# Shaping a minibinder against a cupin domain

The target is an (S)-ureidoglycine aminohydrolase cupin domain-containing protein from Alphaproteobacteria, possibly a single domain of it. The site spans β-strands bearing hydrophobic and acidic side chains, together with nearby loops and a helical segment.

Target sequence: MATPSIVSFDSVSPEREESLPAAEKLISGTPHQLTENIYEGASGKFFTGFWSSDIGKWHVNYDGEEEFCHILEGEIILTSTEGEAQEFRAGDRFVVPAGFTGTWETVVPCKKLYVISLVG

Starting minibinder, 73 residues: QIDLSNLYDIENPILAFGFKLSHHRIAADFRSGRLSGREAARELRSLRDRFARPFKGPTGNRAIAELLAEAEQ

Computed backbone of the complex, before any changes:
Amino acid sequence: MATPSIVSFDSVSPEREESLPAAEKLISGTPHQLTENIYEGASGKFFTGFWSSDIGKWHVNYDGEEEFCHILEGEIILTSTEGEAQEFRAGDRFVVPAGFTGTWETVVPCKKLYVISLVG
Amino acid sequence: QIDLSNLYDIENPILAFGFKLSHHRIAADFRSGRLSGREAARELRSLRDRFARPFKGPTGNRAIAELLAEAEQ
């Protein structure tokens, strides 16, 4: 059995999908989103790529998933249902832990590198 | 093509896209004969189990159940 090849992001022509948050989750704006799925692991539980968003705010629920985010451009605010808010901008890295519930707000149009793991 | 809704009732668009690609690939492989019905059913059950928590409503489970019924005939 041959060792699987290393996947360079630069060698991938990713599948791309545009989206908006569901209407019932949207709080403000018209945050057009673009997802570039660079790599999905063989387990089907590991996803990495790029995601971008226009200005807007919507409810998020991370039950069953956790996410490493590296903000490449722009500025966002994550606020928990408990009211704790943290702001992140270009250069910042953070983890949204499994079970986080709150809001994502794109304050300045943003792009992130993501790694998502399905948990459970 | 803009997805203006929460497809499959999966709120995270990255995961919604991942589910969509997996579901479409399994369907295509089954209908082309690259997967047997038994193999497709096994992959569909694995996909359903992996996305059980990301599903925030019934639509993703319904999409799986429809193809699973076809594969198990």
């Amino acid at each position: 059995m041959a060792t699987p090849s290393i996947v360079s992001f630069d060698s991938v022509s990713p599948e791309r999908e545009e989206s908006l948050p569901a209407a019932e989750k949207l709080i403000s704006g018209t945050p057009h989103q673009l997802t570039e799925n660079i790599y999905e692991g063989a387990s089907g539980k590991f996803f990495t790529g790029f995601w971008s968003s226009d200005i807007g705010k919507w409810h998020v629920n991370y039950d069953g998933e956790e996410e490493f985010c590296h903000i490449l451009e722009g500025e966002i605010i994550l606020t928990s249902t408990e009211g704790e808010a943290q702001e992140f901008r270009a250069g910042d890295r953070f983890v949204v832990p499994a079970g986080f519930t709150g809001t994502w707000e794109t304050v300045v149009p943003c792009k992130k590198l993501y790694v998502i793991s399905l948990v459970g | 093509q803009i997805d203006l809704s929460n497809l499959y009732d999966i709120e995270n668009p990255i995961l919604a896209f991942g589910f969509k690609l997996s579901h479409h690939r399994i369907a295509a492989d089954f209908r082309s004969g690259r997967l047997s019905g038994r193999e497709a059913a096994r992959e569909l059950r694995s996909l359903r189990d992996r996305f059980a928590r990301p599903f925030k409503g019934p639509t993703g489970n319904r999409a799986i159940a429809e193809l699973l019924a076809e594969a198990e005939q």

Every structure and outcome here is a computed prediction, not a laboratory measurement. Each design edits the binder of the reference, the best design so far.

## The strand face and the binder's N-terminal loop

The first edit, Ile14→Phe, replaces a helix 1 residue that rests on target Thr35, Trp51, Tyr114 and Ile116. The design comes out far behind in the prediction. It cannot be placed reliably on the target, perhaps because the ring is too bulky here.

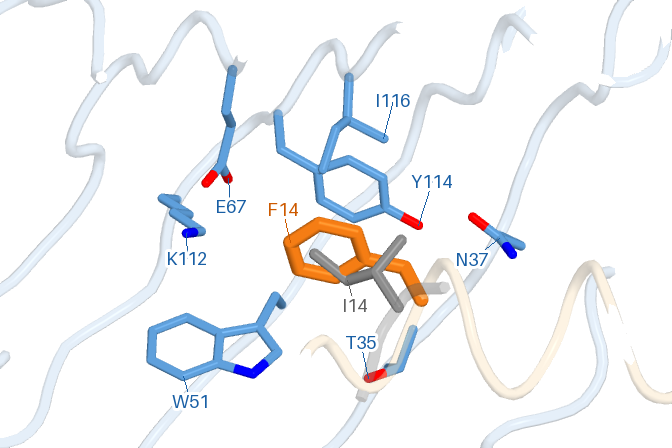
Ile14→Phe near target Thr35, Trp51, Tyr114 and Ile116, with the old side chain gray, the new one orange and target residues blue. In every panel, a dashed line is a polar contact in that particular model; the text counts only contacts that most of the models share.

Leu7→Met alters a loop residue with no stable target contact. The prediction puts it level with the reference. Methionine likewise finds no steady partner, which may explain the tolerance.

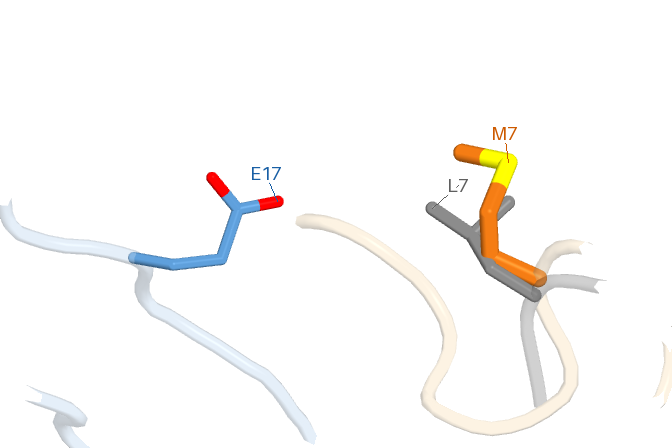
Leu7→Met, shown with target Glu17.

In the same loop, Ile2→Arg replaces a side chain lying against target Glu18. This design comes out about even, so the start remains the reference. Arginine makes no lasting contact, suggesting that the Glu18 packing matters little.

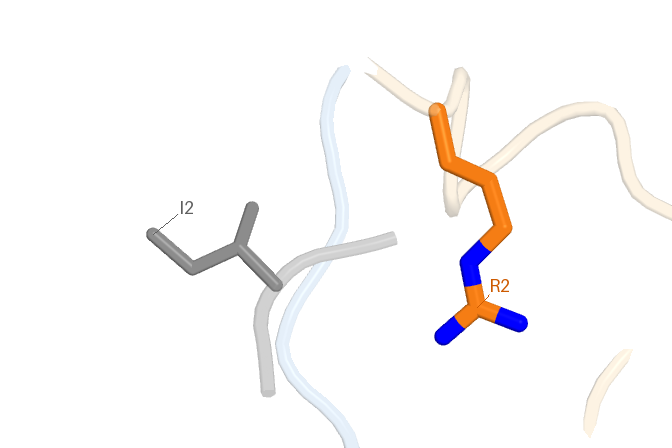
Ile2→Arg, with the old binder laid onto the new pose and no target residue close enough to draw.

The next design pairs Glu11→Asp, at a loop salt bridge to target Lys25, with Ile14→Val, over target Thr35, Trp51, Tyr114 and Ile116. It comes out far ahead in the prediction and becomes the reference, carrying both edits forward. Asp11 keeps the bridge, while Val14 trades target Trp51 for Phe47. The shorter side chains may seat the binder better, but neither edit can be credited alone.

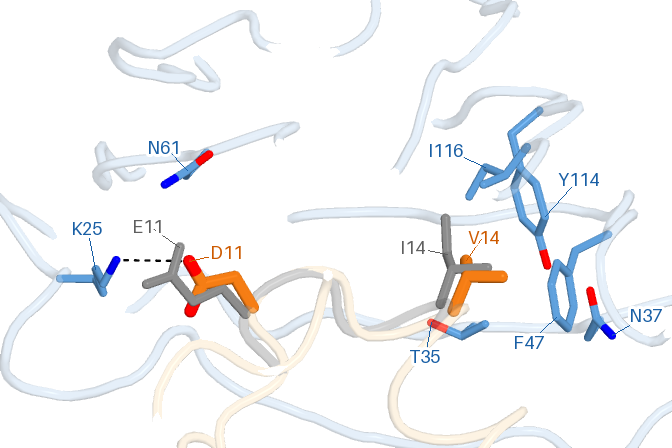
Glu11→Asp and Ile14→Val among target Lys25, Thr35, Phe47, Tyr114 and Ile116.

## The hydrophobic patch and its neighbours

Leu15→Met and Phe17→Tyr both alter helix 1. Leu15 nestles against target Phe47, Glu65, Ile116 and Leu118, and Phe17 against target Glu17, Ser19 and Thr35. The pair falls far behind in the prediction. No dependable pose emerges, and either methionine's flexibility or tyrosine's hydroxyl could be responsible.

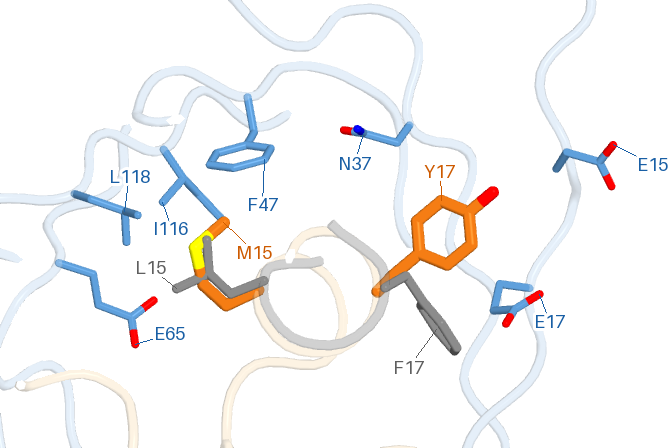
Leu15→Met and Phe17→Tyr with target Glu17, Phe47, Glu65, Ile116 and Leu118.

Ser5→Val changes a loop residue touching target Ala22, while Phe51→Leu changes a helix 2 residue touching target Leu118. Together they come out far behind. The binder's placement is uncertain, so contacts cannot show which edit is costly.

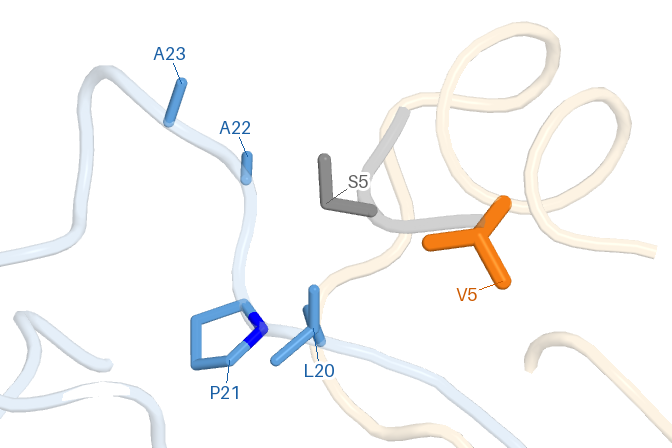
Ser5→Val beside target Leu20 through Ala23, with the variant laid onto the earlier design's pose.

Leu15→Ala trims the leucine on the patch around target Ile116, and Arg50→His replaces a helix 2 residue lying along target Gly44 and Lys45. The prediction leaves this design far behind, without a reliable pose. Alanine may leave a hydrophobic gap, though histidine's shorter reach could also contribute.

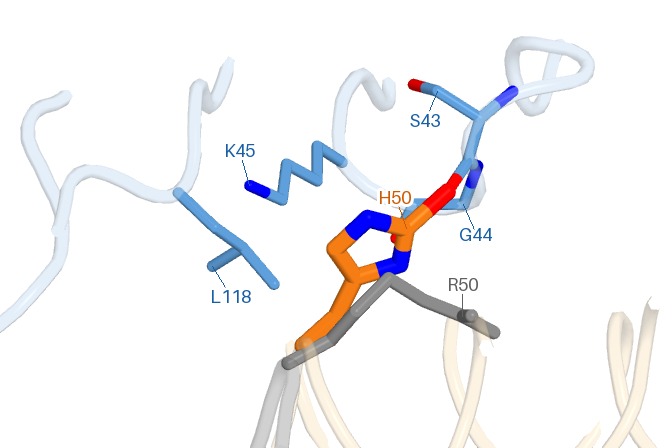
Arg50→His near target Ser43, Gly44, Lys45 and Leu118.

Val14→Leu comes with Gly18→Trp in helix 1. The valine contacts target Thr35, Phe47, Tyr114 and Ile116, while the glycine only grazes target Glu40 and Phe47. This design comes out far behind. Leu14 exchanges target Phe47 for Trp51, and Trp18 spreads over target Asn37 through Glu40 and Phe47, hydrogen-bonding to Tyr114. The added contacts do not explain the result, although the combined bulk might disturb how the helix sits.

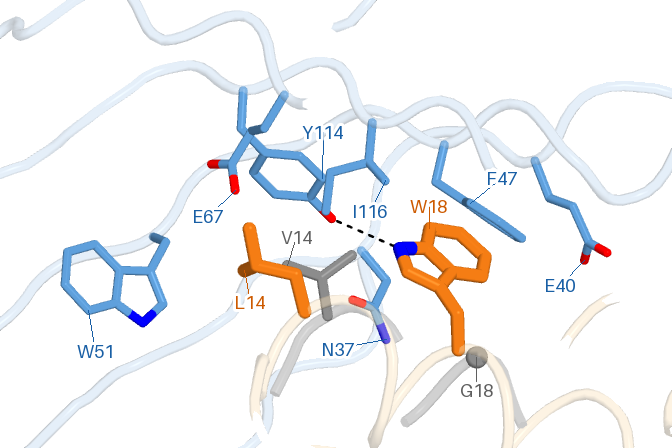
Val14→Leu and Gly18→Trp among target Asn37, Glu40, Phe47, Trp51 and Tyr114.

Leu15→Ile reshapes the side chain touching target Phe47, Glu65, Ile116 and Leu118 without changing its size. It comes out behind in the prediction. Isoleucine loses Phe47 but keeps the other partners, suggesting that leucine's branch, farther from the backbone, fits the patch better.

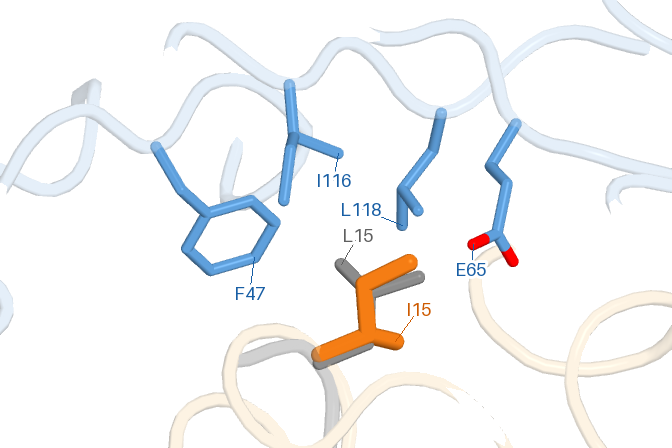
Leu15→Ile against target Phe47, Glu65, Ile116 and Leu118.

Another design combines Leu15→Ile with Phe51→Lys, both at residues touching target Leu118. It lands far behind, with no trustworthy pose. Since the isoleucine alone costs less, lysine probably adds to the damage by bringing charge to a hydrophobic contact.

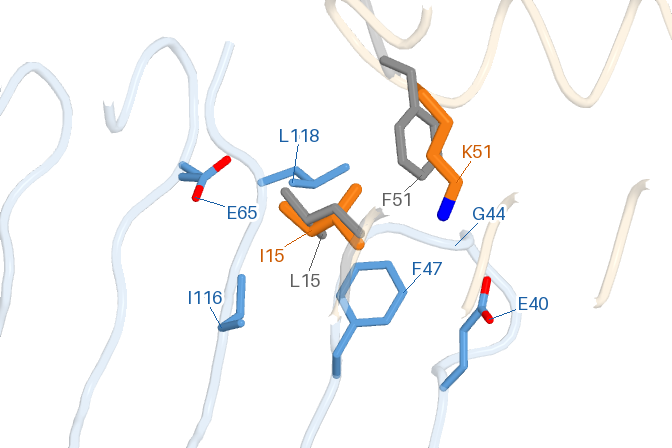
Leu15→Ile and Phe51→Lys with target Phe47, Glu65, Ile116 and Leu118.

Ser22→Tyr enlarges a helix 1 residue that just brushes target Glu40. In the prediction it comes out far behind. The binder has no convincing placement, possibly because the ring lacks room.

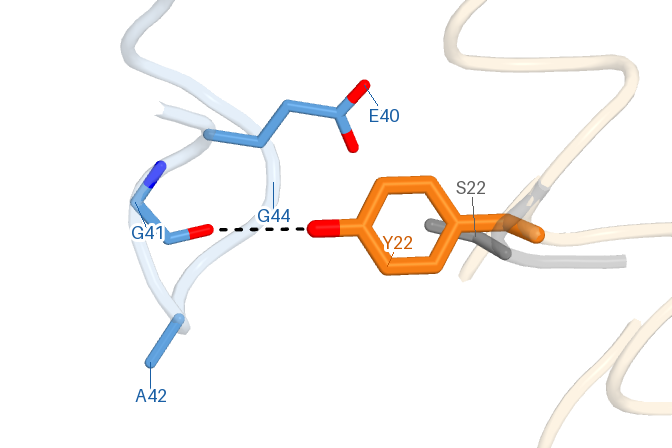
Ser22→Tyr near target Glu40, Gly41, Ala42 and Gly44.

At the binder's N-terminus, Gln1→Ile replaces a residue leaning on target His32. The design falls behind the reference. Isoleucine touches target Leu20 instead, so a nonpolar tip may draw the loop into a less favorable position.

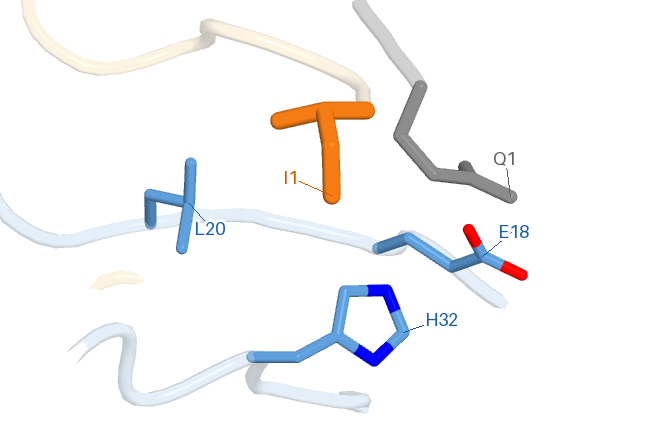
Gln1→Ile with target Glu18, Leu20 and His32.

Leu15→Gln puts an amide where leucine meets target Phe47, Glu65, Ile116 and Leu118. The prediction places it far behind and yields no reliable pose. A likely reason is the cost of burying a polar group against mostly nonpolar neighbours.

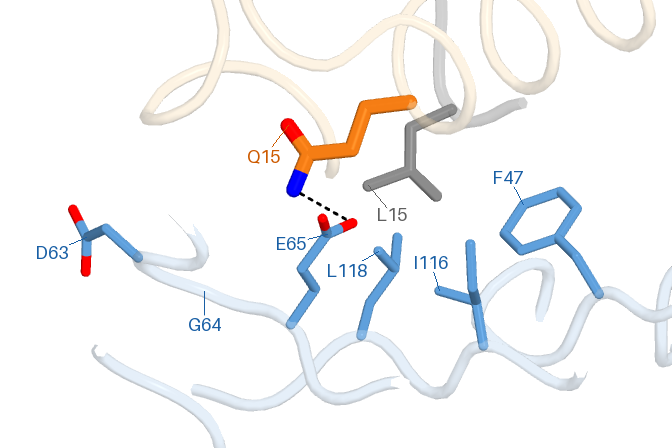
Leu15→Gln amid target Phe47, Glu65, Ile116 and Leu118.

## The polar rim

Asp11→Tyr replaces the acid that pairs with target Lys25. This design comes out behind. Tyrosine lies against target Lys25, Val60 and Asn61, but that packing apparently cannot make up for the lost salt bridge.

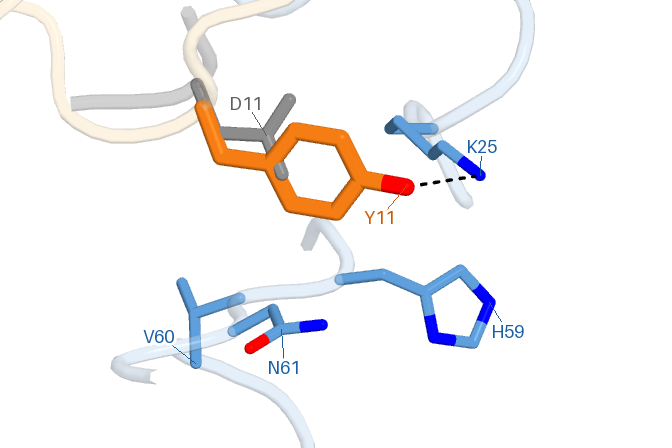
Asp11→Tyr beside target Lys25, Val60 and Asn61.

Arg53→Glu reverses the charge of a loop residue that touches target Gly64 and forms a salt bridge with target Asp63. It comes out far behind in the prediction. Glutamate retains only the Gly64 contact, and Asp63 probably repels it.

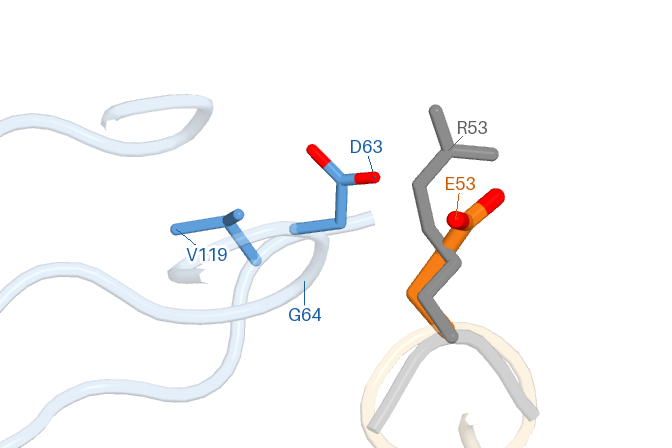
Arg53→Glu near target Asp63, Gly64 and Val119.

Leu21→Arg alters a helix 1 residue that has no stable target contact in the reference. The design comes out ahead in the prediction and becomes the new reference. Arginine forms salt bridges with target Glu17 and Glu40, so its length and positive charge likely make an idle position useful.

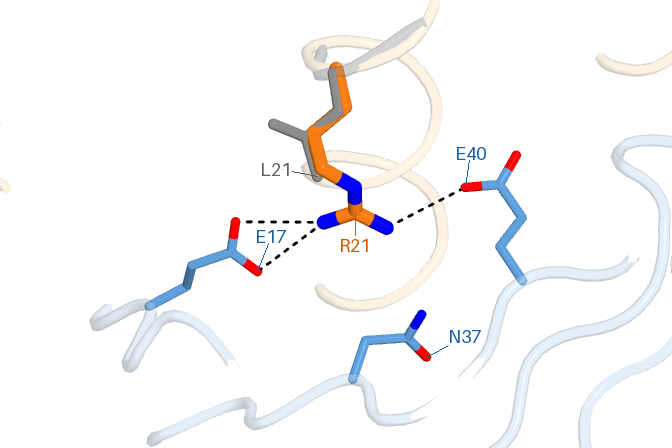
Leu21→Arg with target Glu17, Asn37 and Glu40.

Pro13→Val changes a residue early in helix 1 that lightly skims target Ser19, Gln33, Thr35 and Trp51. The prediction puts it behind. Valine settles against Gln33, and binder Asn12 gains a hydrogen bond to target Glu67. These gains do not account for the outcome; proline's rigidity may help shape the start of the helix.

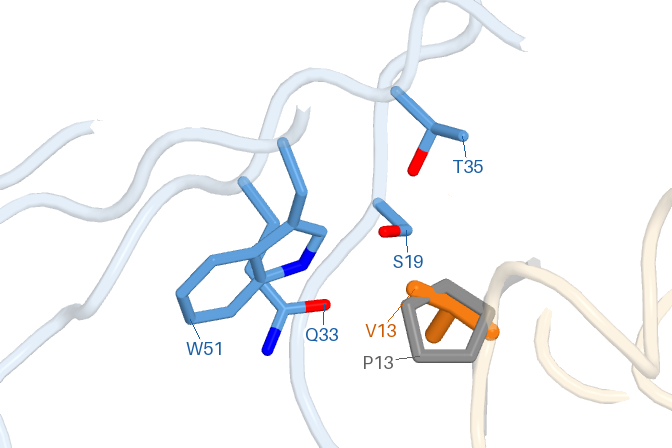
Pro13→Val among target Ser19, Gln33, Thr35 and Trp51.

## The whole interface

The best design carries Glu11→Asp, Ile14→Val and Leu21→Arg. It comes out far ahead of the start in the prediction, and its interface is modelled with confidence.

Final sequence: QIDLSNLYDIDNPVLAFGFKRSHHRIAADFRSGRLSGREAARELRSLRDRFARPFKGPTGNRAIAELLAEAEQ

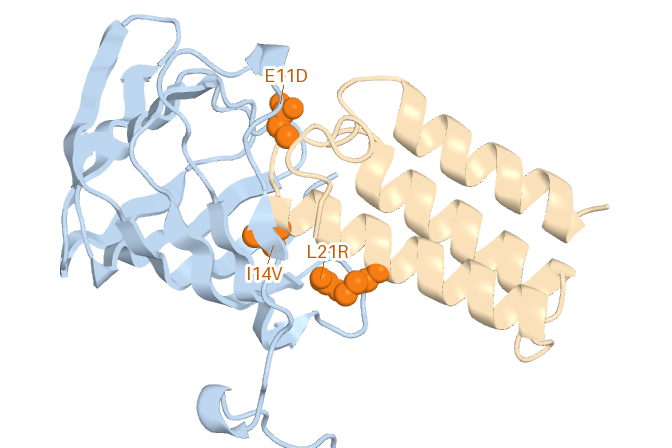
The final complex, with the target pale blue, the binder pale orange and side chains that differ from the start as orange spheres.

The predictions favor a closely fitted hydrophobic centre. Binder Val14 covers target Phe47, Tyr114 and Ile116, while binder Leu15 and Phe51 meet target Leu118. Leucine at position 15 has the clearest support, since even isoleucine falls behind. Valine at position 14 is favored in combination with Asp11.

Around this centre they favor complementary charges: an acid at binder position 11 for target Lys25, arginine at 21 for target Glu17 and Glu40, and arginine at 53 for target Asp63. They also favor keeping binder Gln1 and Pro13. Binder Phe17 and Arg50 add packing, though neither is edited in isolation, while positions 2 and 7 tolerate the edits tried.

In the binder, the predictions argue against aromatic bulk at 14 or 22, enlarging 14 and 18 together, polar or charged replacements at 15 and 51, and giving up the salt bridges at 11 and 53. On this surface they favor matching shape and charge over simply adding contacts.